# Shaping a minibinder against a DUF3783 protein

The target is a DUF3783 domain-containing protein from Eubacteriales, possibly a single domain of a longer chain.

Target sequence: MKETVLLFHIQDEVRLQALKRILMLMKVRVKVVDKADYLQPVGYLAGIKELQTEQIYEGDELEEEMMIMAGFSNQQVDTLLAKMRKASLAKIHYKAILTPMNATWSTLQLYEELKKEHEYMLQMHSKK

The binder is a helical miniprotein of 93 residues.

Starting sequence: SELDDYKKLLRLLKEIIDEIEKVTNEEELEEVIRRFKSEEELRFFINAFIDYINFYRKNGGEISFEEFLDDFLKQYIIVRIDFLEDMIEELEQ

Backbone model:
Amino acid sequence: MKETVLLFHIQDEVRLQALKRILMLMKVRVKVVDKADYLQPVGYLAGIKELQTEQIYEGDELEEEMMIMAGFSNQQVDTLLAKMRKASLAKIHYKAILTPMNATWSTLQLYEELKKEHEYMLQMHSKK
Amino acid sequence: SELDDYKKLLRLLKEIIDEIEKVTNEEELEEVIRRFKSEEELRFFINAFIDYINFYRKNGGEISFEEFLDDFLKQYIIVRIDFLEDMIEELEQ
């Protein structure tokens, strides 16, 4: 599939434009996802057209920024992450790779799973 | 400390991805998972890897083992390594 990055709730316009520039130079398709589409499967948002649903989301915006990388090689993932770090872009803590397993999940479902995973990592020292 | 815990997890994730890079089939992948199962700090991730393996087995006719390994499992680990590197950097500032 064509390399695509989905961006969700990027709060700062300067940061958004800097990230878009990096992605453009890497020849990666960029989609800033509208809140109304948060009930669509993330695979549909990334271009898997047969996954589309009829649902419209009218609830609250995500609390945190999120980024999904779709169709990347391992080298492309490494390159993007390195370029973001070198550009001092604010950390987007919720990053995911589009997989066959999560492609059918909505934005909201994927966001909650990332939140659980990050809470686990942030609490590791307290388990000792 | 919190910093030491993140550094330990980061080291373990780098070790397991290095071993996964050498894997050529499902049996070899399972052996890597087994060797790292005793590392308590990796428990959440070992469970996630098992979930990915189970998904691959249910859908084995739809994706190749190489696609599963390179496009999904390795990339999942790469992104989590990046998260830990970010957290360590923040704590050291």

The site includes a target helix running through N74 and R85, a strand at K95 to I97, the T99 to M101 stretch, and a helical face from E113 to H125. All structures and outcomes here are model predictions, untested by experiment.

Every edit is in the binder. Each candidate is compared with the reference, the best design so far, and its edits carry forward only if it comes out ahead.

## Helices 3 and 4 across the site

Is the candidate with Q75M and L84D predicted to be better, worse or tied? Far worse. In the starting design, binder Q75 hydrogen-bonds to target N74 and the backbone of target F72, while binder L84 rests on target M121. Methionine gives up that polar bonding, and aspartate brings charge to a greasy contact. Either could hurt, but the candidate's placement is too uncertain to read contacts from.

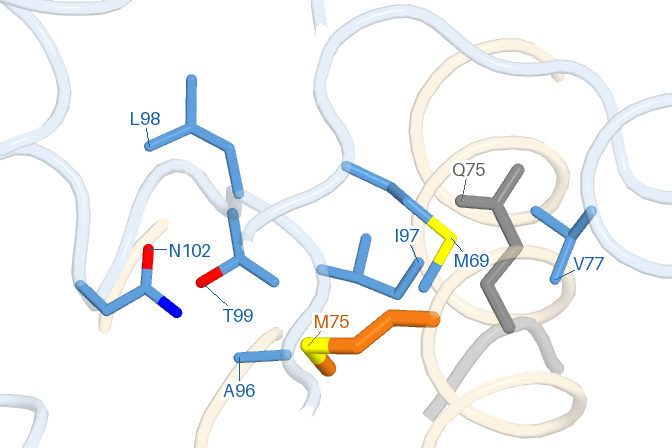
Q75M laid onto the earlier pose near target V77 and I97, with the old side chain gray, the new one orange and target residues blue. These views use one predicted model apiece and draw its polar contacts as dashes; a bond that most other predictions lack is treated as absent in the text.

Does predicted binding drop with F44L and F72Y? No, it holds steady. On helix 3, leucine keeps the phenylalanine's contacts with target E117 and Y120. On helix 4, tyrosine still lies against target T99 and P100. Binder D86 and E89 lose their salt bridges to target K91, with no evident net cost.

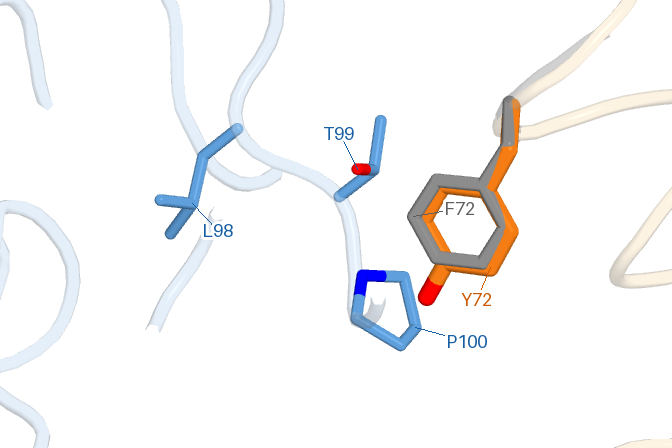
F72Y beside target L98, T99 and P100.

A colleague expects F45Y with F83I to weaken binding. Do the predictions agree? No, binding strengthens, and this candidate becomes the reference. Binder position 45 leaves target M121, and its new hydroxyl hydrogen-bonds to target E117, which binder Y76 releases. At 83, a ring packed against target H93, H118 and M121 becomes an isoleucine that only grazes the surface. The new hydrogen bond may help, but the two edits cannot be credited separately.

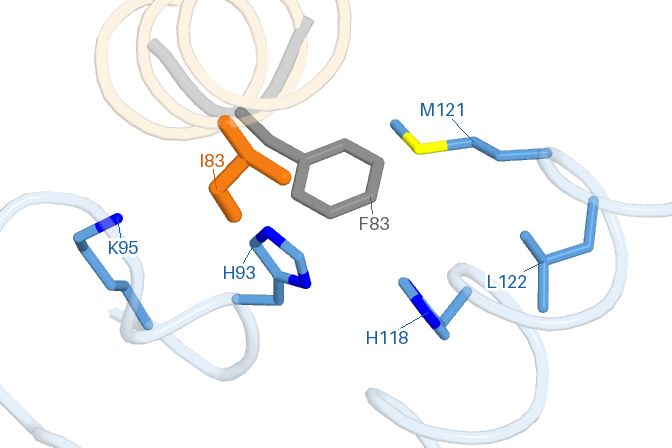
F83I among target H93, K95, H118 and M121.

What happens to modelled binding with V79W and E89W? It gets much weaker. Binder V79 sits against target M69 and K95, whereas tryptophan finds no lasting contact. At 89, a salt bridge to target R85 becomes simple packing. The binder shifts and loses contacts on helix 1 too, suggesting that the added bulk is hard to accommodate.

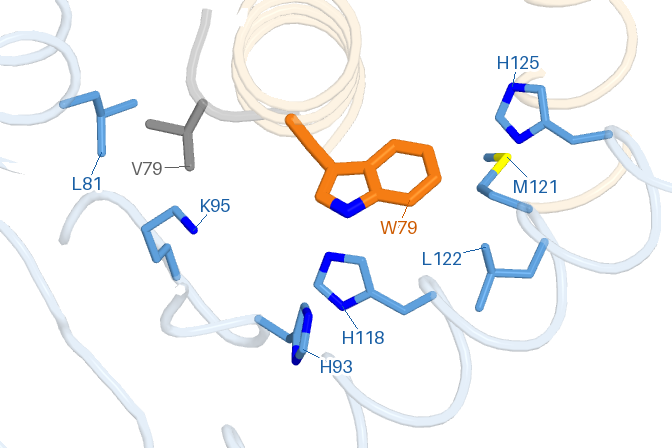
V79W with target L81, H93, K95 and H118.

Better, worse or tied: where do the predictions put F44L with Q75F? Far worse. Binder L44 keeps the same target partners. Phenylalanine at 75 packs against target S73, N74 and I97 but cannot make the glutamine's hydrogen bonds, and binder Y45 loses target E117. Since F44L was tolerated in an earlier pairing, suspicion falls mainly on Q75F.

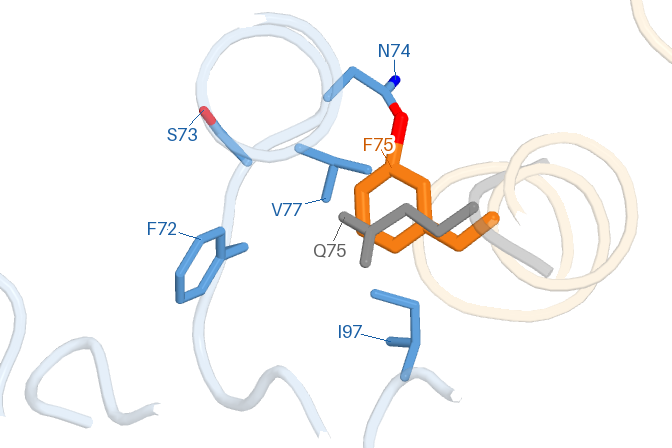
Q75F near target F72, S73, N74 and I97.

Do F72M and R80Q lower predicted binding? No, it stays comparable. Flexible methionine covers target T99 and P100 as the ring did. Binder R80 pairs with target E117 and hydrogen-bonds to the backbone of target K95; glutamine offers just a hydrogen bond to E117. Binder Y76 also replaces Y45 at that glutamate, which seems to accept different donors.

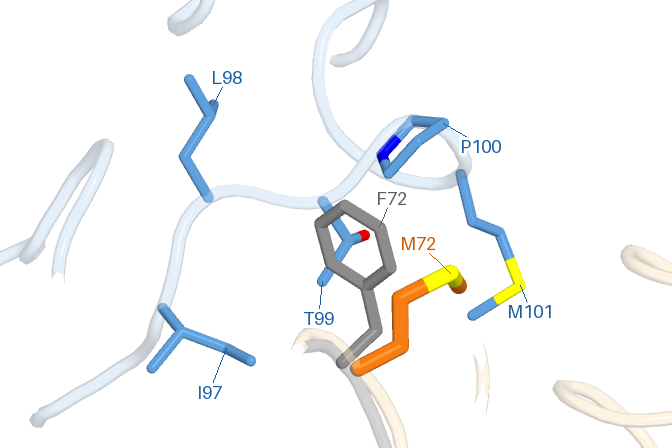
F72M against target T99, P100 and M101.

## Around the T99 to M101 stretch and the flanking helices

Would a colleague be right to expect poorer binding from D5A and Y52W? No, the modelled binding is similar. On helix 1, alanine packs against target M124 and H125, which the aspartate only brushes. On helix 3, tryptophan meets the same target T99 and M101 as tyrosine, so the larger ring finds no new partner.

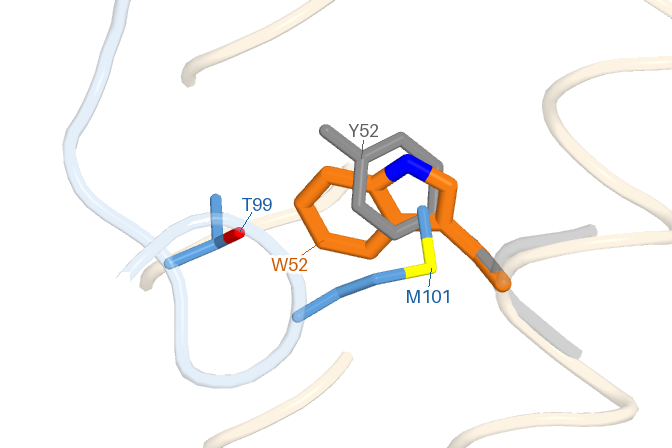
Y52W beside target T99 and M101.

What do D70L and F72M do to predicted binding? Very little. Binder position 70, on helix 4, loses its backbone hydrogen bond to target N74, and leucine makes no stable replacement contact. Binder M72 holds target T99 but lets go of P100, which binder F68 now touches, perhaps compensating.

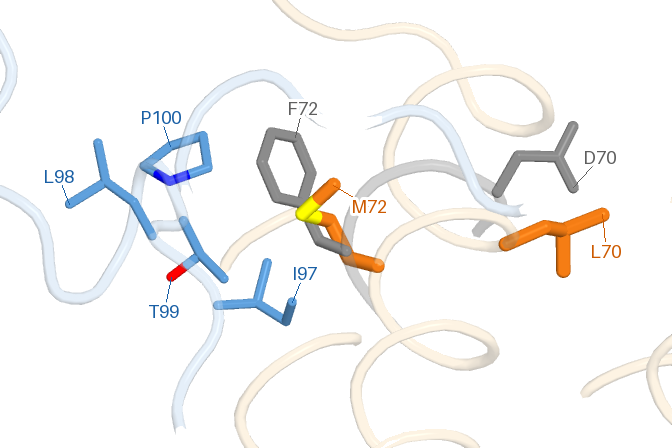
F72M and D70L with target I97, T99 and P100.

Is Y52G with D82K computed to be better, worse or tied? Better, making it the new reference. Glycine gives up most of the tyrosine's packing, and the binder shifts, with its D51 and F72 reaching target M101. Binder D82 had salt bridges to target R85 and K95; lysine instead pairs with target D78 and lies along N74 and V77. The new charge pairing and the room freed at 52 may both favor this pose.

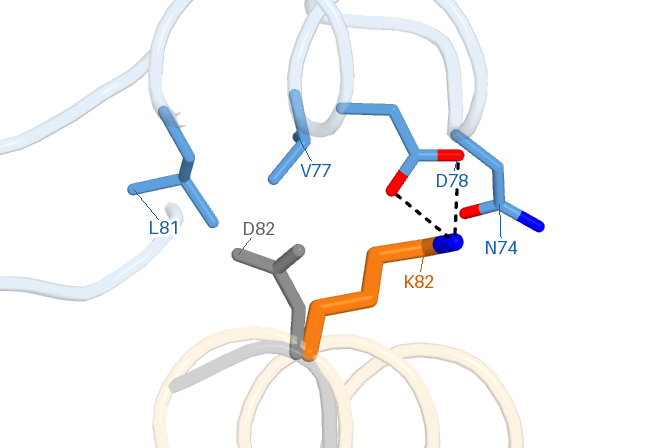
D82K near target N74, V77, D78 and L81, with the old binder laid onto the new pose.

Does modelled binding fall with E2L and D51K? No, it holds level. At the binder's N-terminal end, leucine keeps the contact with target H125 and adds a backbone hydrogen bond. Binder K51 stays on target M101 and gains a salt bridge to E113, but also approaches target K116. Attraction and repulsion may offset each other.

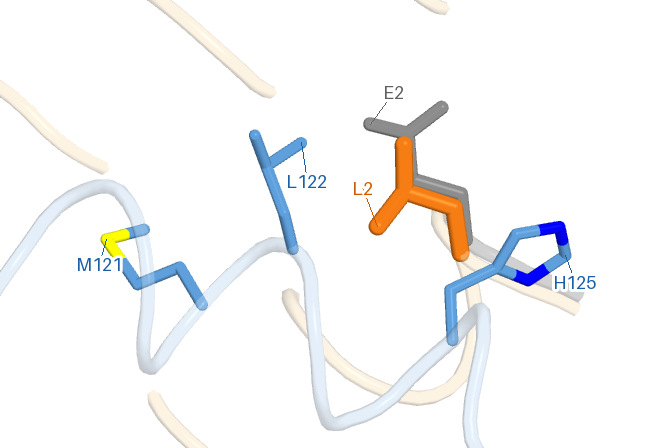
E2L near target M121, L122 and H125.

## Along the E113 to H125 helix and the N74 edge

Suppose a colleague thinks E41P and I78T will weaken binding. Is that the prediction? No, it is about the same. Binder E41 makes a backbone hydrogen bond to target Y120 and packs on M124; proline only skims both, while binder E40 gains a hydrogen bond to Y120. Binder position 78 hardly reaches target N74 with either side chain.

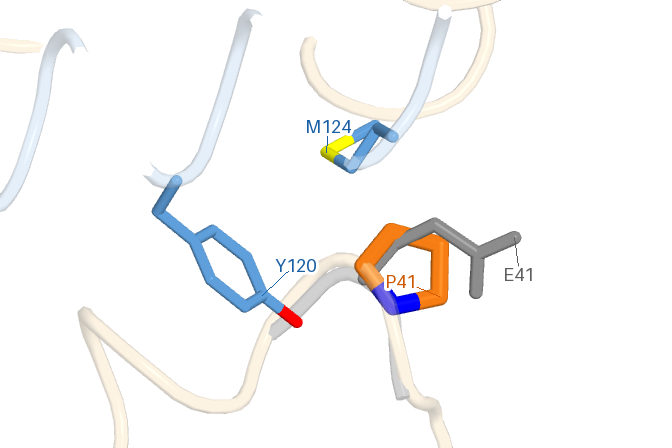
E41P beside target Y120 and M124.

How does predicted binding respond to F44V and Q75W? It weakens sharply. Binder F44 spans target E113, K116, E117 and Y120, whereas valine reaches only the latter two. Tryptophan at 75 adds packing but loses the hydrogen bond to target N74. Lost coverage and bulk at a polar site are both plausible causes.

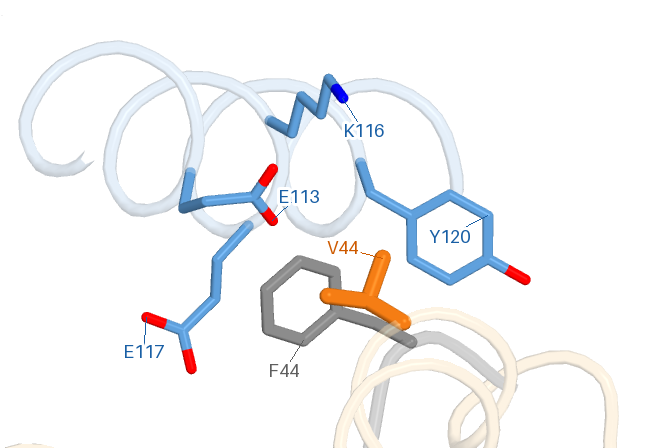
F44V facing target E113, K116, E117 and Y120.

Do the predictions rate D5Y with D86S better, worse or tied? Tied. Tyrosine at binder position 5 trades a hydrogen bond to the backbone of target H125 for packing on M121, M124 and H125. On helix 4, serine reduces the salt bridge with target R85 to a hydrogen bond. Together these exchanges bring no net gain.

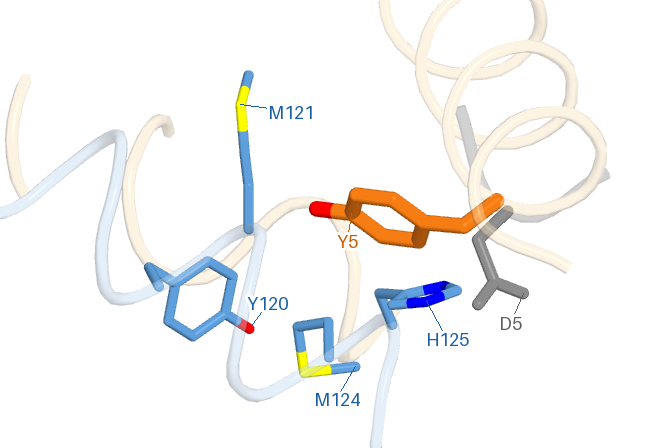
D5Y against target M121, M124 and H125.

Is binding expected to drop with F44M and Q75M? Yes, steeply. Binder M44 keeps target K116 and E117 but loses E113 and Y120. Binder M75 touches target N74 and I97 without hydrogen bonding. Every candidate so far that puts a largely nonpolar side chain at 75 fares badly, although each carries a second edit.

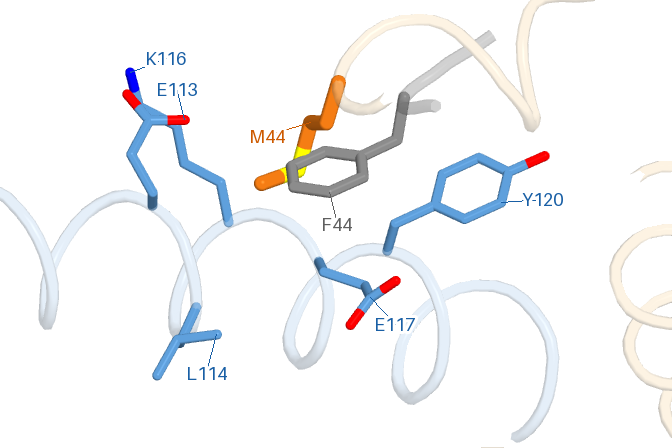
F44M with target E113, K116, E117 and Y120.

Is a colleague who expects weaker binding from L9P and F44L right? By prediction, yes, and by a wide margin. Binder position 9 moves from target M121 to Y120, while L44 loses target E113 and Y120. Proline lacks the backbone NH that a helix needs, so distortion of helix 1 is a likely cause. The shorter reach at 44 may also matter in this pose.

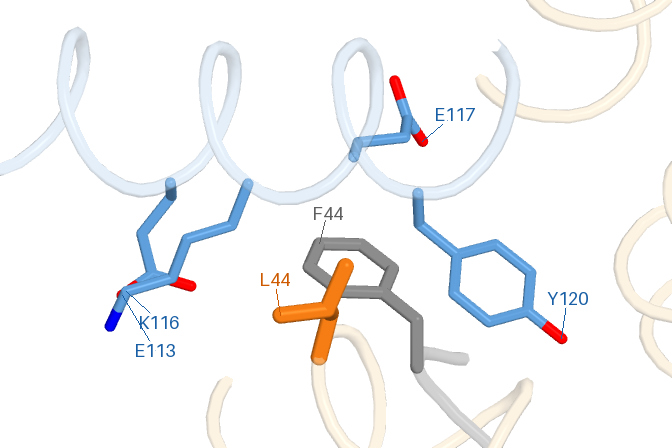
F44L near target E113, K116, E117 and Y120.

What becomes of predicted binding with Y6L and M87F? It improves, and the candidate takes over as the reference. On helix 1, leucine extends the tyrosine's contact with target M121 to M124 and H125. On helix 4, phenylalanine keeps target M121 and adds H93 and H118, the partners binder F83 once had. Binder L84 also regains target M121. Fuller nonpolar packing around this methionine probably explains the pair's gain.

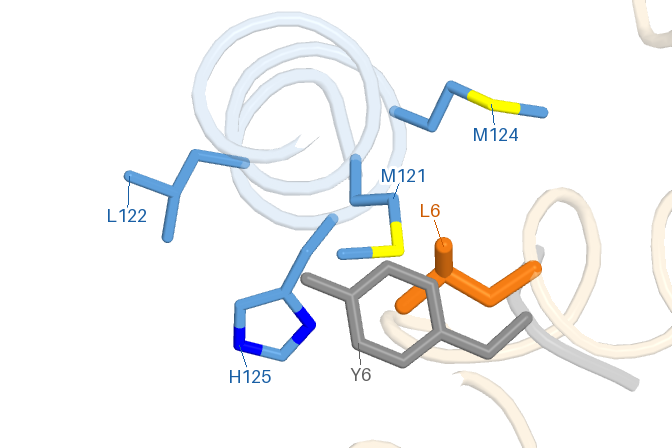
Y6L against target M121, M124 and H125.

## The Y120 rim and the start of helix 4

Better, worse or tied: how is R43E with F72M predicted to fare? It ties. On helix 3, the arginine scarcely meets target Y120, and the glutamate variant makes a backbone hydrogen bond to it. Binder M72 keeps target P100 and M101 but loses T99. Once again, this patch seems able to do without an aromatic ring at 72.

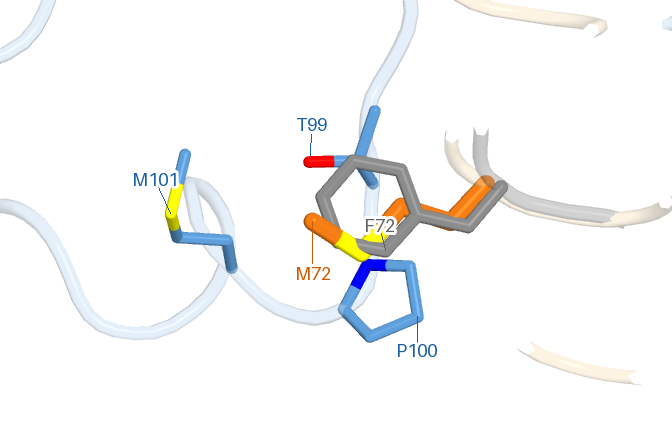
F72M beside target T99, P100 and M101.

Do E41P and E89Q cost any predicted binding? No, it is roughly unchanged. Binder P41 keeps the backbone hydrogen bond to target Y120 but loses packing on M124. Binder position 89 is only in glancing contact with target R85, so its charge probably matters little here.

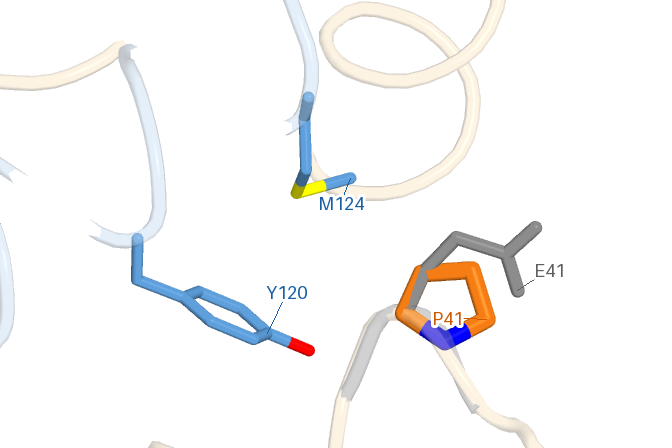
E41P near target Y120 and M124.

A colleague suspects that Q75H with E89Q binds more poorly. Does the modelling bear that out? No, binding is comparable. Histidine preserves the glutamine's hydrogen bond to the backbone of target F72 and its packing on I97, and adds a hydrogen bond to target N74. Binder Q89 remains peripheral. Unlike methionine, phenylalanine and tryptophan, histidine keeps polar bonding at 75, which may be why it is tolerated.

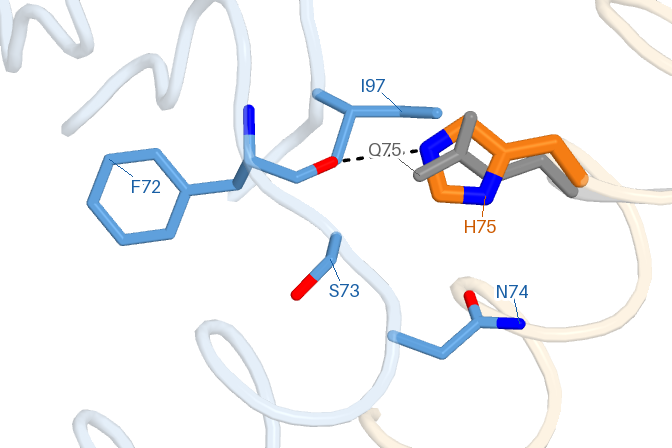
Q75H among target F72, S73, N74 and I97.

## What this target wants

The best design carries Y6L, F45Y, Y52G, D82K, F83I and M87F. It is predicted to bind far better than the start, with a confidently modelled interface.

Final sequence: SELDDLKKLLRLLKEIIDEIEKVTNEEELEEVIRRFKSEEELRFYINAFIDGINFYRKNGGEISFEEFLDDFLKQYIIVRIKILEDFIEELEQ

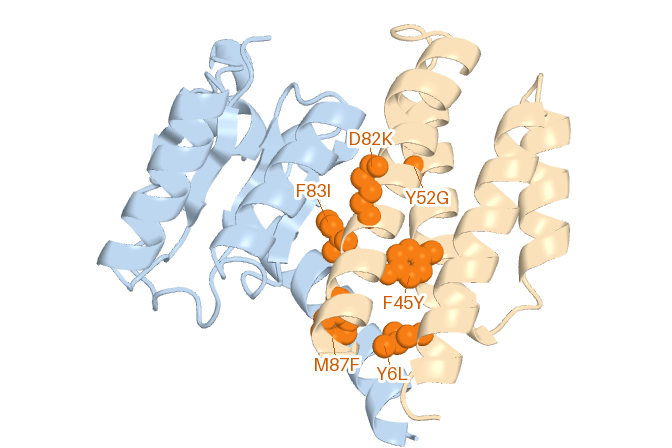
The final complex, with the target pale blue, the binder pale orange and the side chains that differ from the start as orange spheres.

The predictions favor nonpolar packing around target M121 and M124, supplied by binder L6, L9, L84 and F87, with the ring at 87 also reaching target H93 and H118. Binder F44 covers target K116, E117 and Y120. Binder F55 and F72 cover the patch around target P100, where methionine also serves at 72.

Polar parts of the site favor matching partners: glutamine or histidine at binder position 75 for the backbone of target F72, donors such as binder Y45 and R80 for target E117, and binder K82 for target D78. Binder positions 2, 5, 41 and 89 can accept changes, and 52 needs no large side chain.

The predictions argue against largely nonpolar residues at binder position 75. They also suggest caution with tryptophan at 79, aspartate at 84, proline at 9 and smaller residues at 44, although leucine there is tolerated once. Because the edits come in pairs, each of these single-position preferences remains an inference.